# A nanobody against a Bacillaceae PD(D/E)XK endonuclease domain

The target was a PD(D/E)XK endonuclease domain-containing protein from Bacillaceae.

Target sequence: MNRYNQFDAVKKVCEILKDCGFEVARVSNPNAESDITITFNDKKANVLVRHLEKDHAYKNSPRTYKIYKVEAFDTYEERNNGLKSIDFVIGYNFNDDCFACIPINEYKDKRSTVIHEKEDTRHEYYNSFIALEEFI

Starting nanobody, numbered sequentially along the chain: QVKLEESGGGLVQAGRSLRLSCAASEHTFRIEEMGWFRQAPGKERESVAVIYFATNNTSYADSVKGRFTISRDNAKKTLYLQMNSLKPEDTAVYYCAARLFLMKGKWSWGQGTQVTVSS

In silico complex, binder last:
């Protein structure tokens, strides 16, 4: 059950990023499409912050590892706008204290994406800034 | 770009415990992830346990869940693997590994330490 709002997720993600040595600024403009901006070595990344949700579609799976999803956009129009202005989606899960950092291209044909705790589907983004490291 | 030195391996009776240590030094970039991997003769190297430095979250192979515990010290210089209730199938060379910031996901590896579990 998710009982926290978007603001709490943004705050937590900012804390994680700052602790890792990134410069982070919250975007306060209500018309802006991004939630935060990350700066490292003069490079800037525009980021949406979302919930990293446990994927209940897999609750009866024989797998023993956790599967998550990040629903980044409510509509395909929002996704199309995001593809032009957003570099990453970061999802955070308060219950499991974990995150995923997902490059925007993973959303070019969908509004949500699935992340595995272990091997297979997009595992490289789980608890990792590897995609951001390649960008900057 | 990082020097990894494992210790704590050896011969141990089934049901007993061992604690592996890995000292990390000489790294030019911060460590993003560390873990223990193992390779038995004639098998592929497999992930045993990893710890993510951004969140301190951990992940374990199914075969070791509940028996092994990965941890690191407060100074973030030493990685540990506490191996309890050891079984003969845990016999392998155990490798410490680290993935550093800006190394494009590449792992750096230690030399390995032998763990042998007798019946």
């Amino acid at each position: 059950m998710n009982r926290y709002n978007q603001f709490d997720a943004v705050k937590k993600v900012c804390e994680i990023l700052k602790d890792c040595g990134f410069e982070v600024a919250r975007v306060s403009n209500p018309n802006a499409e991004s939630d935060i901006t990350i700066t490292f070595n003069d490079k800037k990344a525009n980021v949406l912050v979302r919930h990293l949700e446990k994927d209940h579609a897999y609750k009866n799976s024989p797998r023993t590892y956790k599967i998550y999803k990040v629903e980044a956009f409510d509509t395909y129009e929002e996704r199309n706008n995001g593809l032009k202005s957003i570099d990453f989606v970061i999802g955070y899960n308060f219950n499991d204290d974990c995150f995923a950092c997902i490059p925007i291209n993973e959303y070019k044909d969908k509004r949500s994406t699935v992340i595995h705790e272990k091997e297979d589907t997009r595992h490289e983004y789980y608890n990792s800034f590897i995609a951001l490291e390649e960008f900057i | 770009q990082v020097k990894l030195e494992e210790s704590g391996g050896g011969l141990v009776q089934a049901g007993r415990s061992l604690r592996l240590s890995c000292a990390a030094s000489e790294h030019t970039f911060r460590i993003e992830e560390m873990g223990w991997f193992r390779q038995a003769p004639g098998k592929e190297r497999e992930s045993v346990a990893v710890i993510y430095f951004a969140t301190n979250n951990t992940s374990y192979a199914d075969s070791v869940k509940g028996r092994f515990t990965i941890s690191r010290d407060n100074a973030k210089k030493t990685l540990y693997l506490q191996m309890n209730s050891l079984k003969p199938e845990d016999t392998a060379v155990y490798y410490c590994a680290a993935r550093l910031f800006l190394m494009k996901g590449k792992w750096s590896w230690g030399q390995g330490t032998q763990v042998t579990v007798s019946s």

None of these binders was made or tested, so every structure and binding effect is a prediction.

## The CDR3 and CDR1 loops

We began in the binder's CDR3 with G105N, and the predicted bond with the target was far weaker than in the parent sequence. The glycine had only grazed target I130. With asparagine there, the nanobody could not be placed reliably on the target, so we had no new contacts to read.

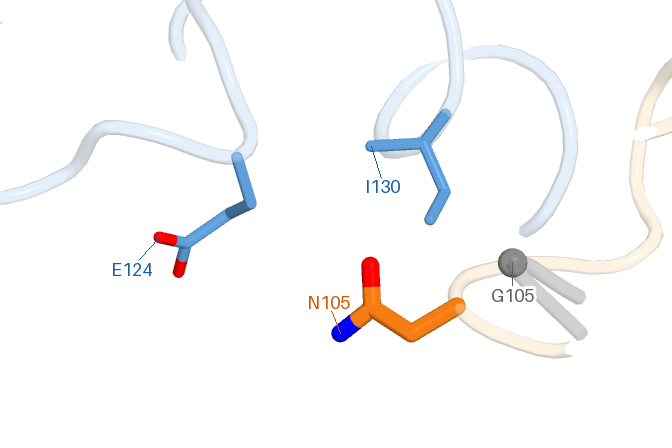
G105N laid onto the earlier pose near target E124 and I130, with the old side chain gray, the new one orange and target residues blue. In every panel, a dashed line is a polar contact in that particular model; the text goes by what most predictions agree on, which may be fewer bonds.

Per the model, G105S also moved binding sharply downward. Even this small side chain left the docking uncertain. Perhaps the loop needed a backbone shape that glycine adopts easily, or had no room to spare. G105 stayed.

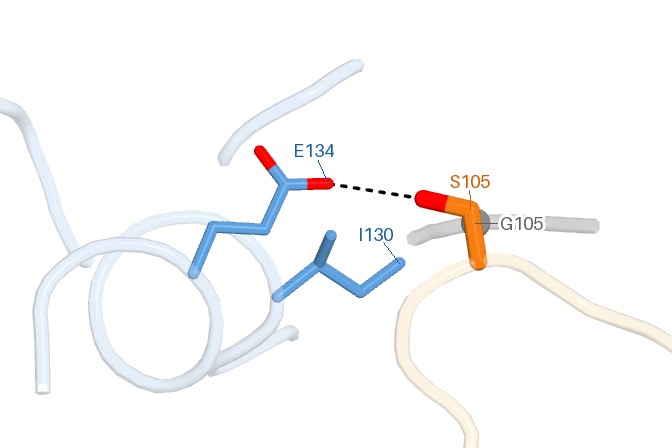
G105S with target I130 and E134.

When R30F was introduced in CDR1, the predicted complex was much tighter. The arginine had rested against target C20 and hydrogen-bonded to its backbone. Phenylalanine gave up that bond but reached target F22 and F129 as well as C20, and a ring probably suited this nonpolar patch better than a charged chain. Binder E32 also settled against target S128 and F129, bonding to the F129 backbone. Although the framework lost a salt bridge to target K118 and a hydrogen bond to target T64, this became the parent sequence.

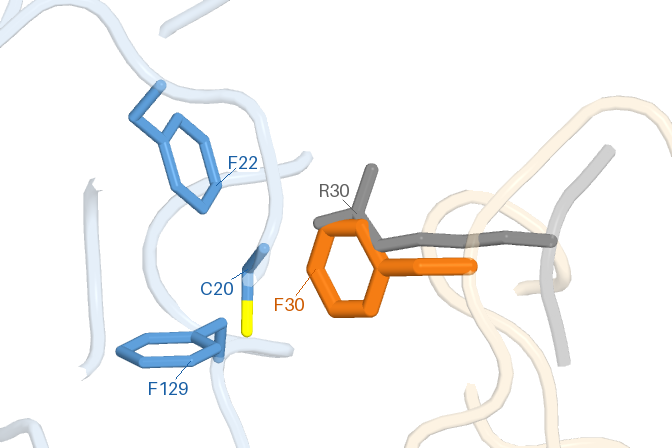
R30F with target C20, F22 and F129.

## CDR2 and its surroundings

In the N57H/L102K design, the modelled bond with the target was far weaker than in the parent sequence. In CDR2, histidine kept the asparagine's hydrogen bonds to target Y126 and the D96 backbone. In CDR3, lysine kept the backbone bond to target E133, but traded leucine's close fit against E133 and I136 for hydrogen bonds to their backbones. Burying less nonpolar surface may have hurt, but neither edit could be blamed individually, and both were dropped.

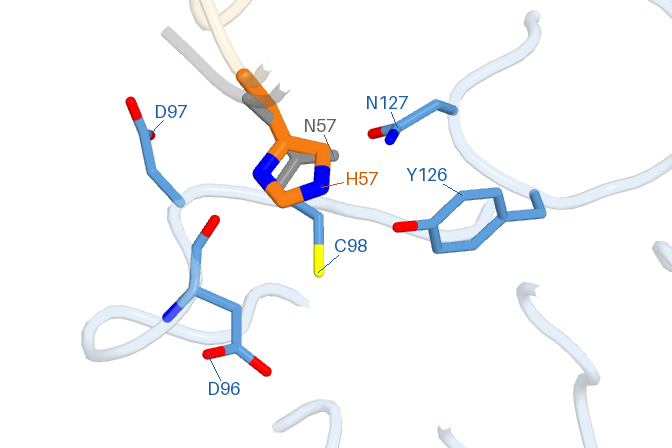
N57H with target D96, D97, C98, Y126 and N127.

After T55E/L102F, computed binding moved steeply downward. Binder T55 had lain against target D97 and F99, bonding to the D97 backbone, while L102 had leaned on target E133 and I136. The new design had no dependable docking arrangement. Glutamate beside an aspartate could have been repelled, or the ring could have crowded the leucine's site, but we could not separate the two. Neither was kept.

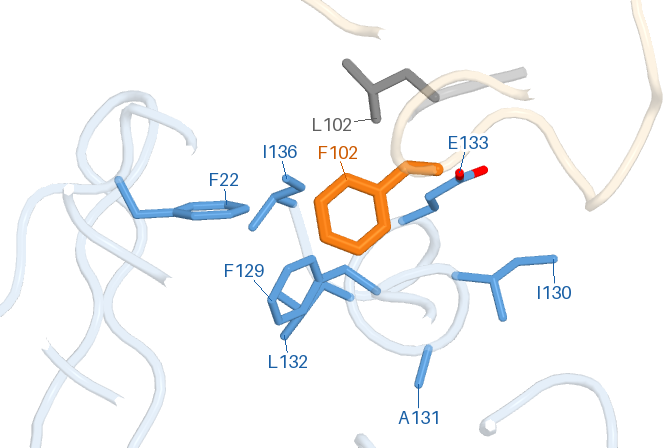
L102F laid onto the earlier pose near target F22, F129, L132, E133 and I136.

With Y52I/T55V, both in CDR2, the predicted complex was tighter. At binder position 52, isoleucine kept the tyrosine's contact with target N127 but lost Y126. At 55, valine gave up threonine's hydrogen bond, stayed against target D97 and F99, and reached I16. Binder N57 and R99 gained bonds to the backbones of target D97 and N127, respectively. This comparison alone could not assign the credit, and the pair went forward together.

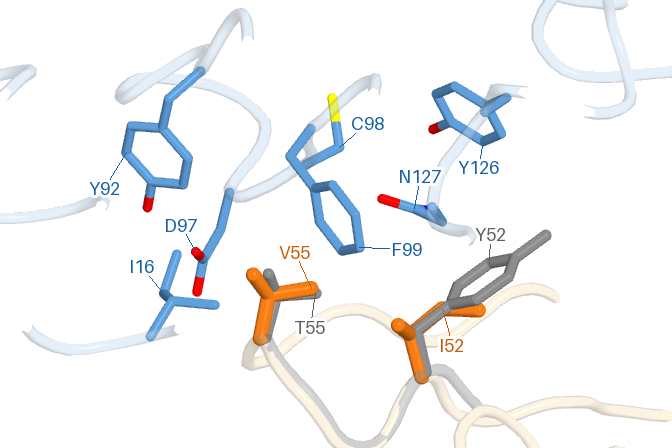
Y52I/T55V with target I16, D97, F99, Y126 and N127.

In the N56G design, the predicted bond was weaker than in the parent sequence. Binder N56 had hydrogen-bonded through its backbone to target D97, whereas glycine made no lasting contact. Its neighbours A54 and V55 came away from target F99, and N57 lost its bond to the D97 backbone. A more flexible CDR2 was a plausible cause, and N56 stayed.

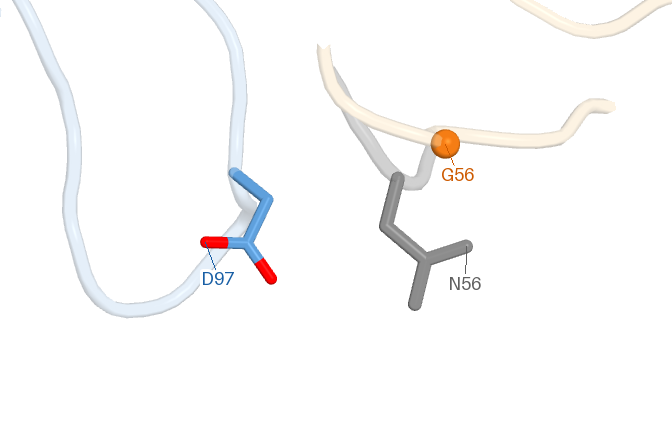
N56G with target D97.

Per the model, I52Y moved binding upward. The restored tyrosine again spanned target Y126 and N127, where isoleucine had touched only N127. Binder N57 now hydrogen-bonded to both, though no longer to the D97 backbone, and V55 shifted from target I16 to C98.

This became the parent sequence, and it resolved the earlier pair. It differed from the R30F design only by T55V, so the valine had supplied that gain. Valine is about the size of threonine, with a methyl in place of the hydroxyl, which likely suited the nonpolar surface around target F99.

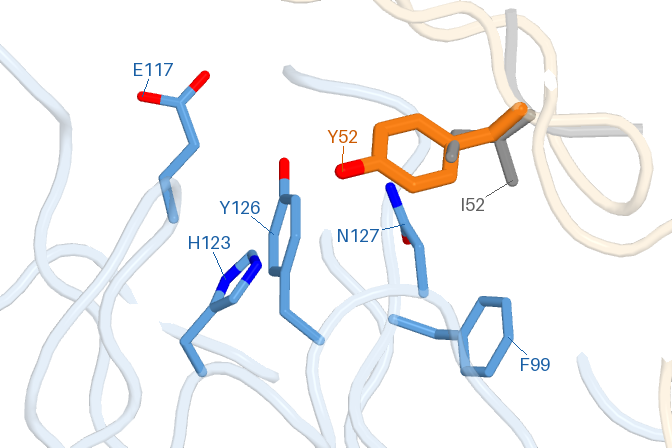
I52Y with target H123, Y126 and N127.

When N57I was introduced, the modelled complex was much weaker. The asparagine had hydrogen-bonded to target Y126, N127 and the D96 backbone. Isoleucine, with no polar group on its side chain, merely lay against target C98. Binder V55 and N56 lost their hold on target D97 too, suggesting that N57 helped seat the loop. The edit was dropped.

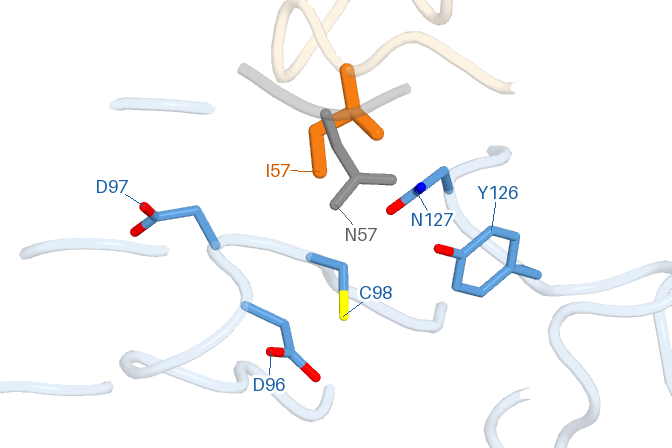
N57I with target D96, D97, C98, Y126 and N127.

## Around target S128 and I130

In the E32I design, the predicted bond was weaker than in the parent sequence. This CDR1 glutamate had sat near the like charge of target E133, but it had also touched S128 and F129 and bonded to the F129 backbone. Isoleucine removed the charge and touched target S128 and I130, but lost F129, as did binder F30. Those contacts apparently outweighed any repulsion, and E32 stayed.

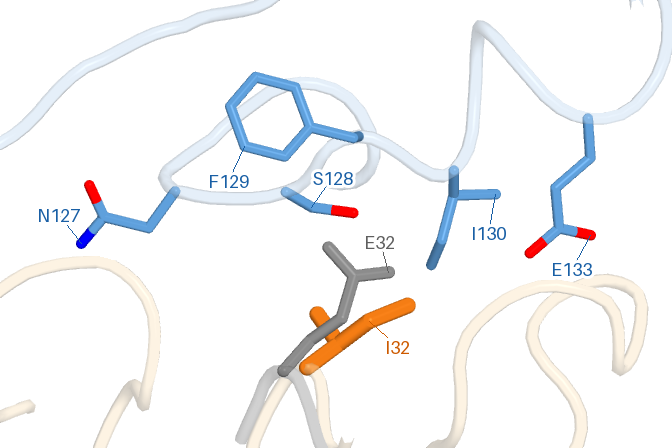
E32I with target S128, F129, I130 and E133.

After R99H, in the binder's CDR3, computed binding moved far downward. Arginine had hydrogen-bonded to target S128, while the shorter histidine rested against I130 instead. The effects spread: binder F30 left target F22, and binder N57 lost its bonds to Y126 and N127. Arginine's reach may have helped align the whole interface, and it was retained.

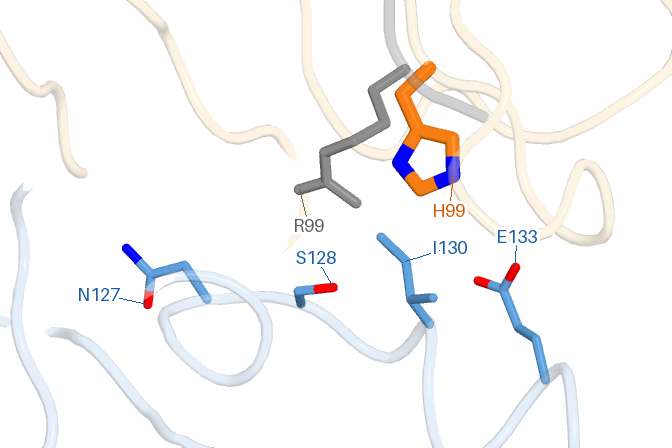
R99H with target N127, S128, I130 and E133.

## The tip of CDR2

With V55L, the predicted complex was much weaker. Leucine kept valine's contacts with target D97, C98 and F99 and added I16. However, binder N56 lost its bond to target D97, and N57 lost those to D96 and Y126. The larger side chain probably displaced its neighbours, so V55 stayed. Touching more of the target had not meant fitting it better.

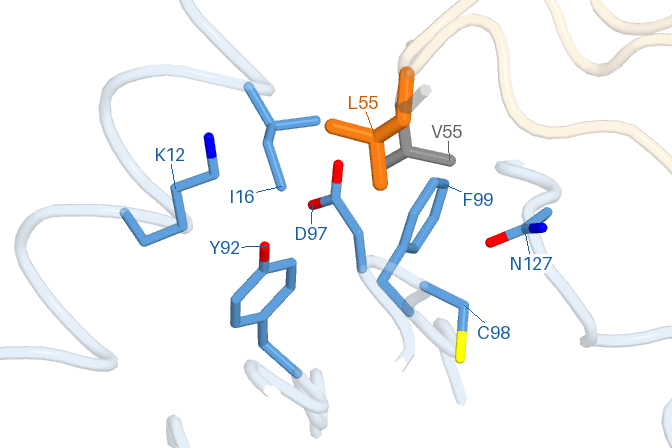
V55L with target I16, D97, C98 and F99.

In the N57V design, the modelled bond was weaker than in the parent sequence. Valine made none of asparagine's hydrogen bonds and only brushed target D96, D97, C98, Y126 and N127. As with isoleucine, binder V55 and N56 lost contact with D97. The penalty was milder, but again pointed to a need for polar bonding, and N57 stayed.

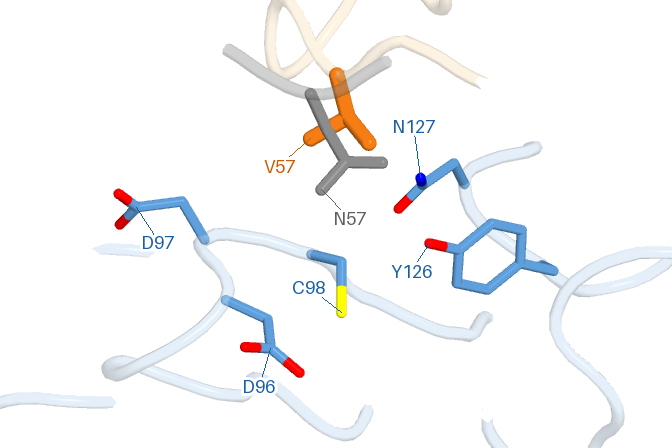
N57V with target D96, D97, C98, Y126 and N127.

Per the model, N56G, now tried with Y52 in place, moved binding downward. This time glycine kept the backbone bond to target D97, so losing that bond could not explain both results. Each time, though, binder N57 lost a bond to the target backbone, here at D96. That fitted a role for N56 in steadying the loop, and we kept it.

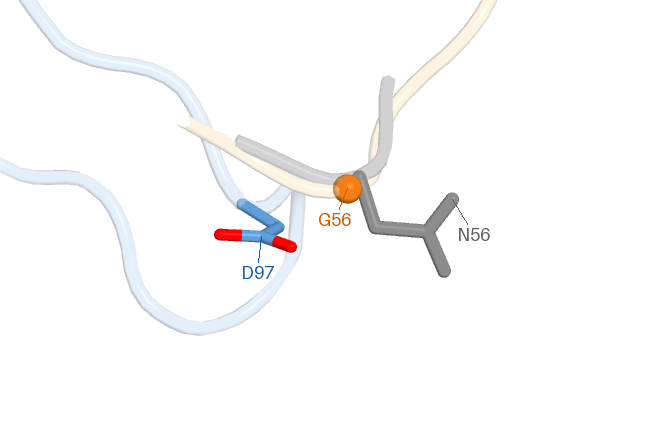
N56G with target D97.

## The CDR1 and CDR3 flanks

When F30K was introduced, the predicted complex was weaker. Lysine touched target D19 and C20 and bonded to the D19 backbone, but abandoned the ring's contacts with F22 and F129. Binder E32 also let go of F129. Like the original arginine, a long cation seemed to leave the aromatic patch uncovered, so F30 stayed.

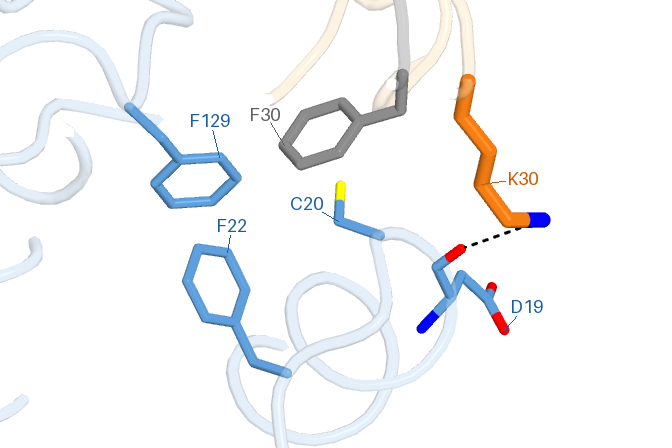
F30K with target D19, C20, F22 and F129.

In the L100V design, the computed bond was about as strong as in the parent sequence. Both leucine and valine at this CDR3 position only skimmed target E133, and small gains and losses elsewhere seemed to cancel. The edit was not carried forward.

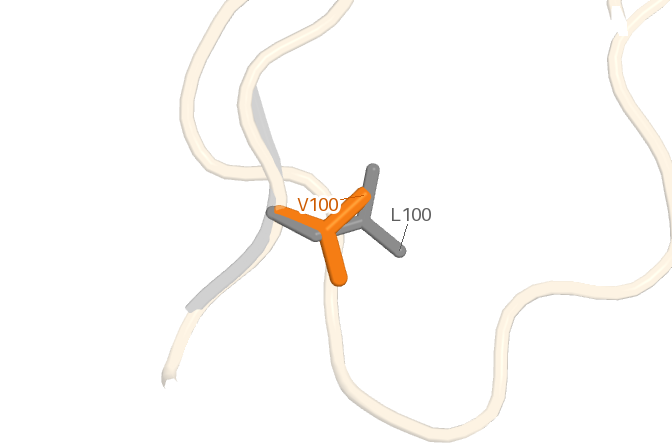
L100V, with no target residue close enough to be drawn.

## What the target wants

The best design overall was R30F/T55V. It was predicted to bind far better than the starting nanobody, with a confidently modelled interface.

Final sequence: QVKLEESGGGLVQAGRSLRLSCAASEHTFFIEEMGWFRQAPGKERESVAVIYFAVNNTSYADSVKGRFTISRDNAKKTLYLQMNSLKPEDTAVYYCAARLFLMKGKWSWGQGTQVTVSS

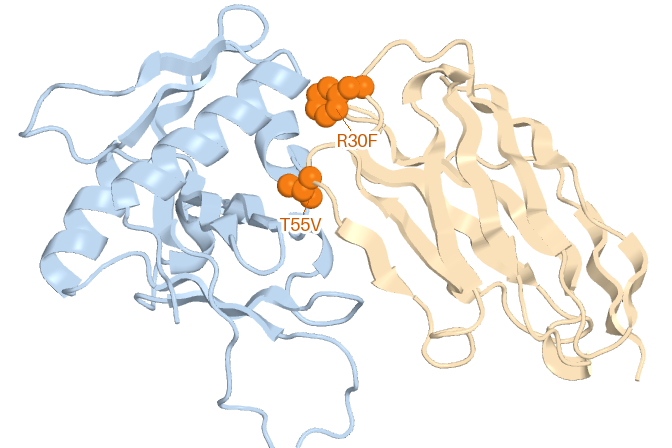
The final complex, with the target pale blue, the binder pale orange and the R30F/T55V side chains as orange spheres.

The predictions favored an aromatic ring at binder position 30, covering target C20, F22 and F129, and a compact nonpolar valine at 55, against target D97, C98 and F99. At 52 they preferred tyrosine, spanning target Y126 and N127. Binder F101 and L102 lay against target E133 and I136, although F101 was never varied and L102 was changed only alongside other edits.

Around these contacts, the predictions favored particular polar residues on the binder: N57 bonding to target D96, Y126 and N127, E32 bonding to the target's F129 backbone, and R99 reaching target S128. They argued against a cation at binder position 30, isoleucine at 32 or 52, leucine at 55, glycine at 56, nonpolar side chains at 57, histidine at 99, and even a small side chain in place of G105.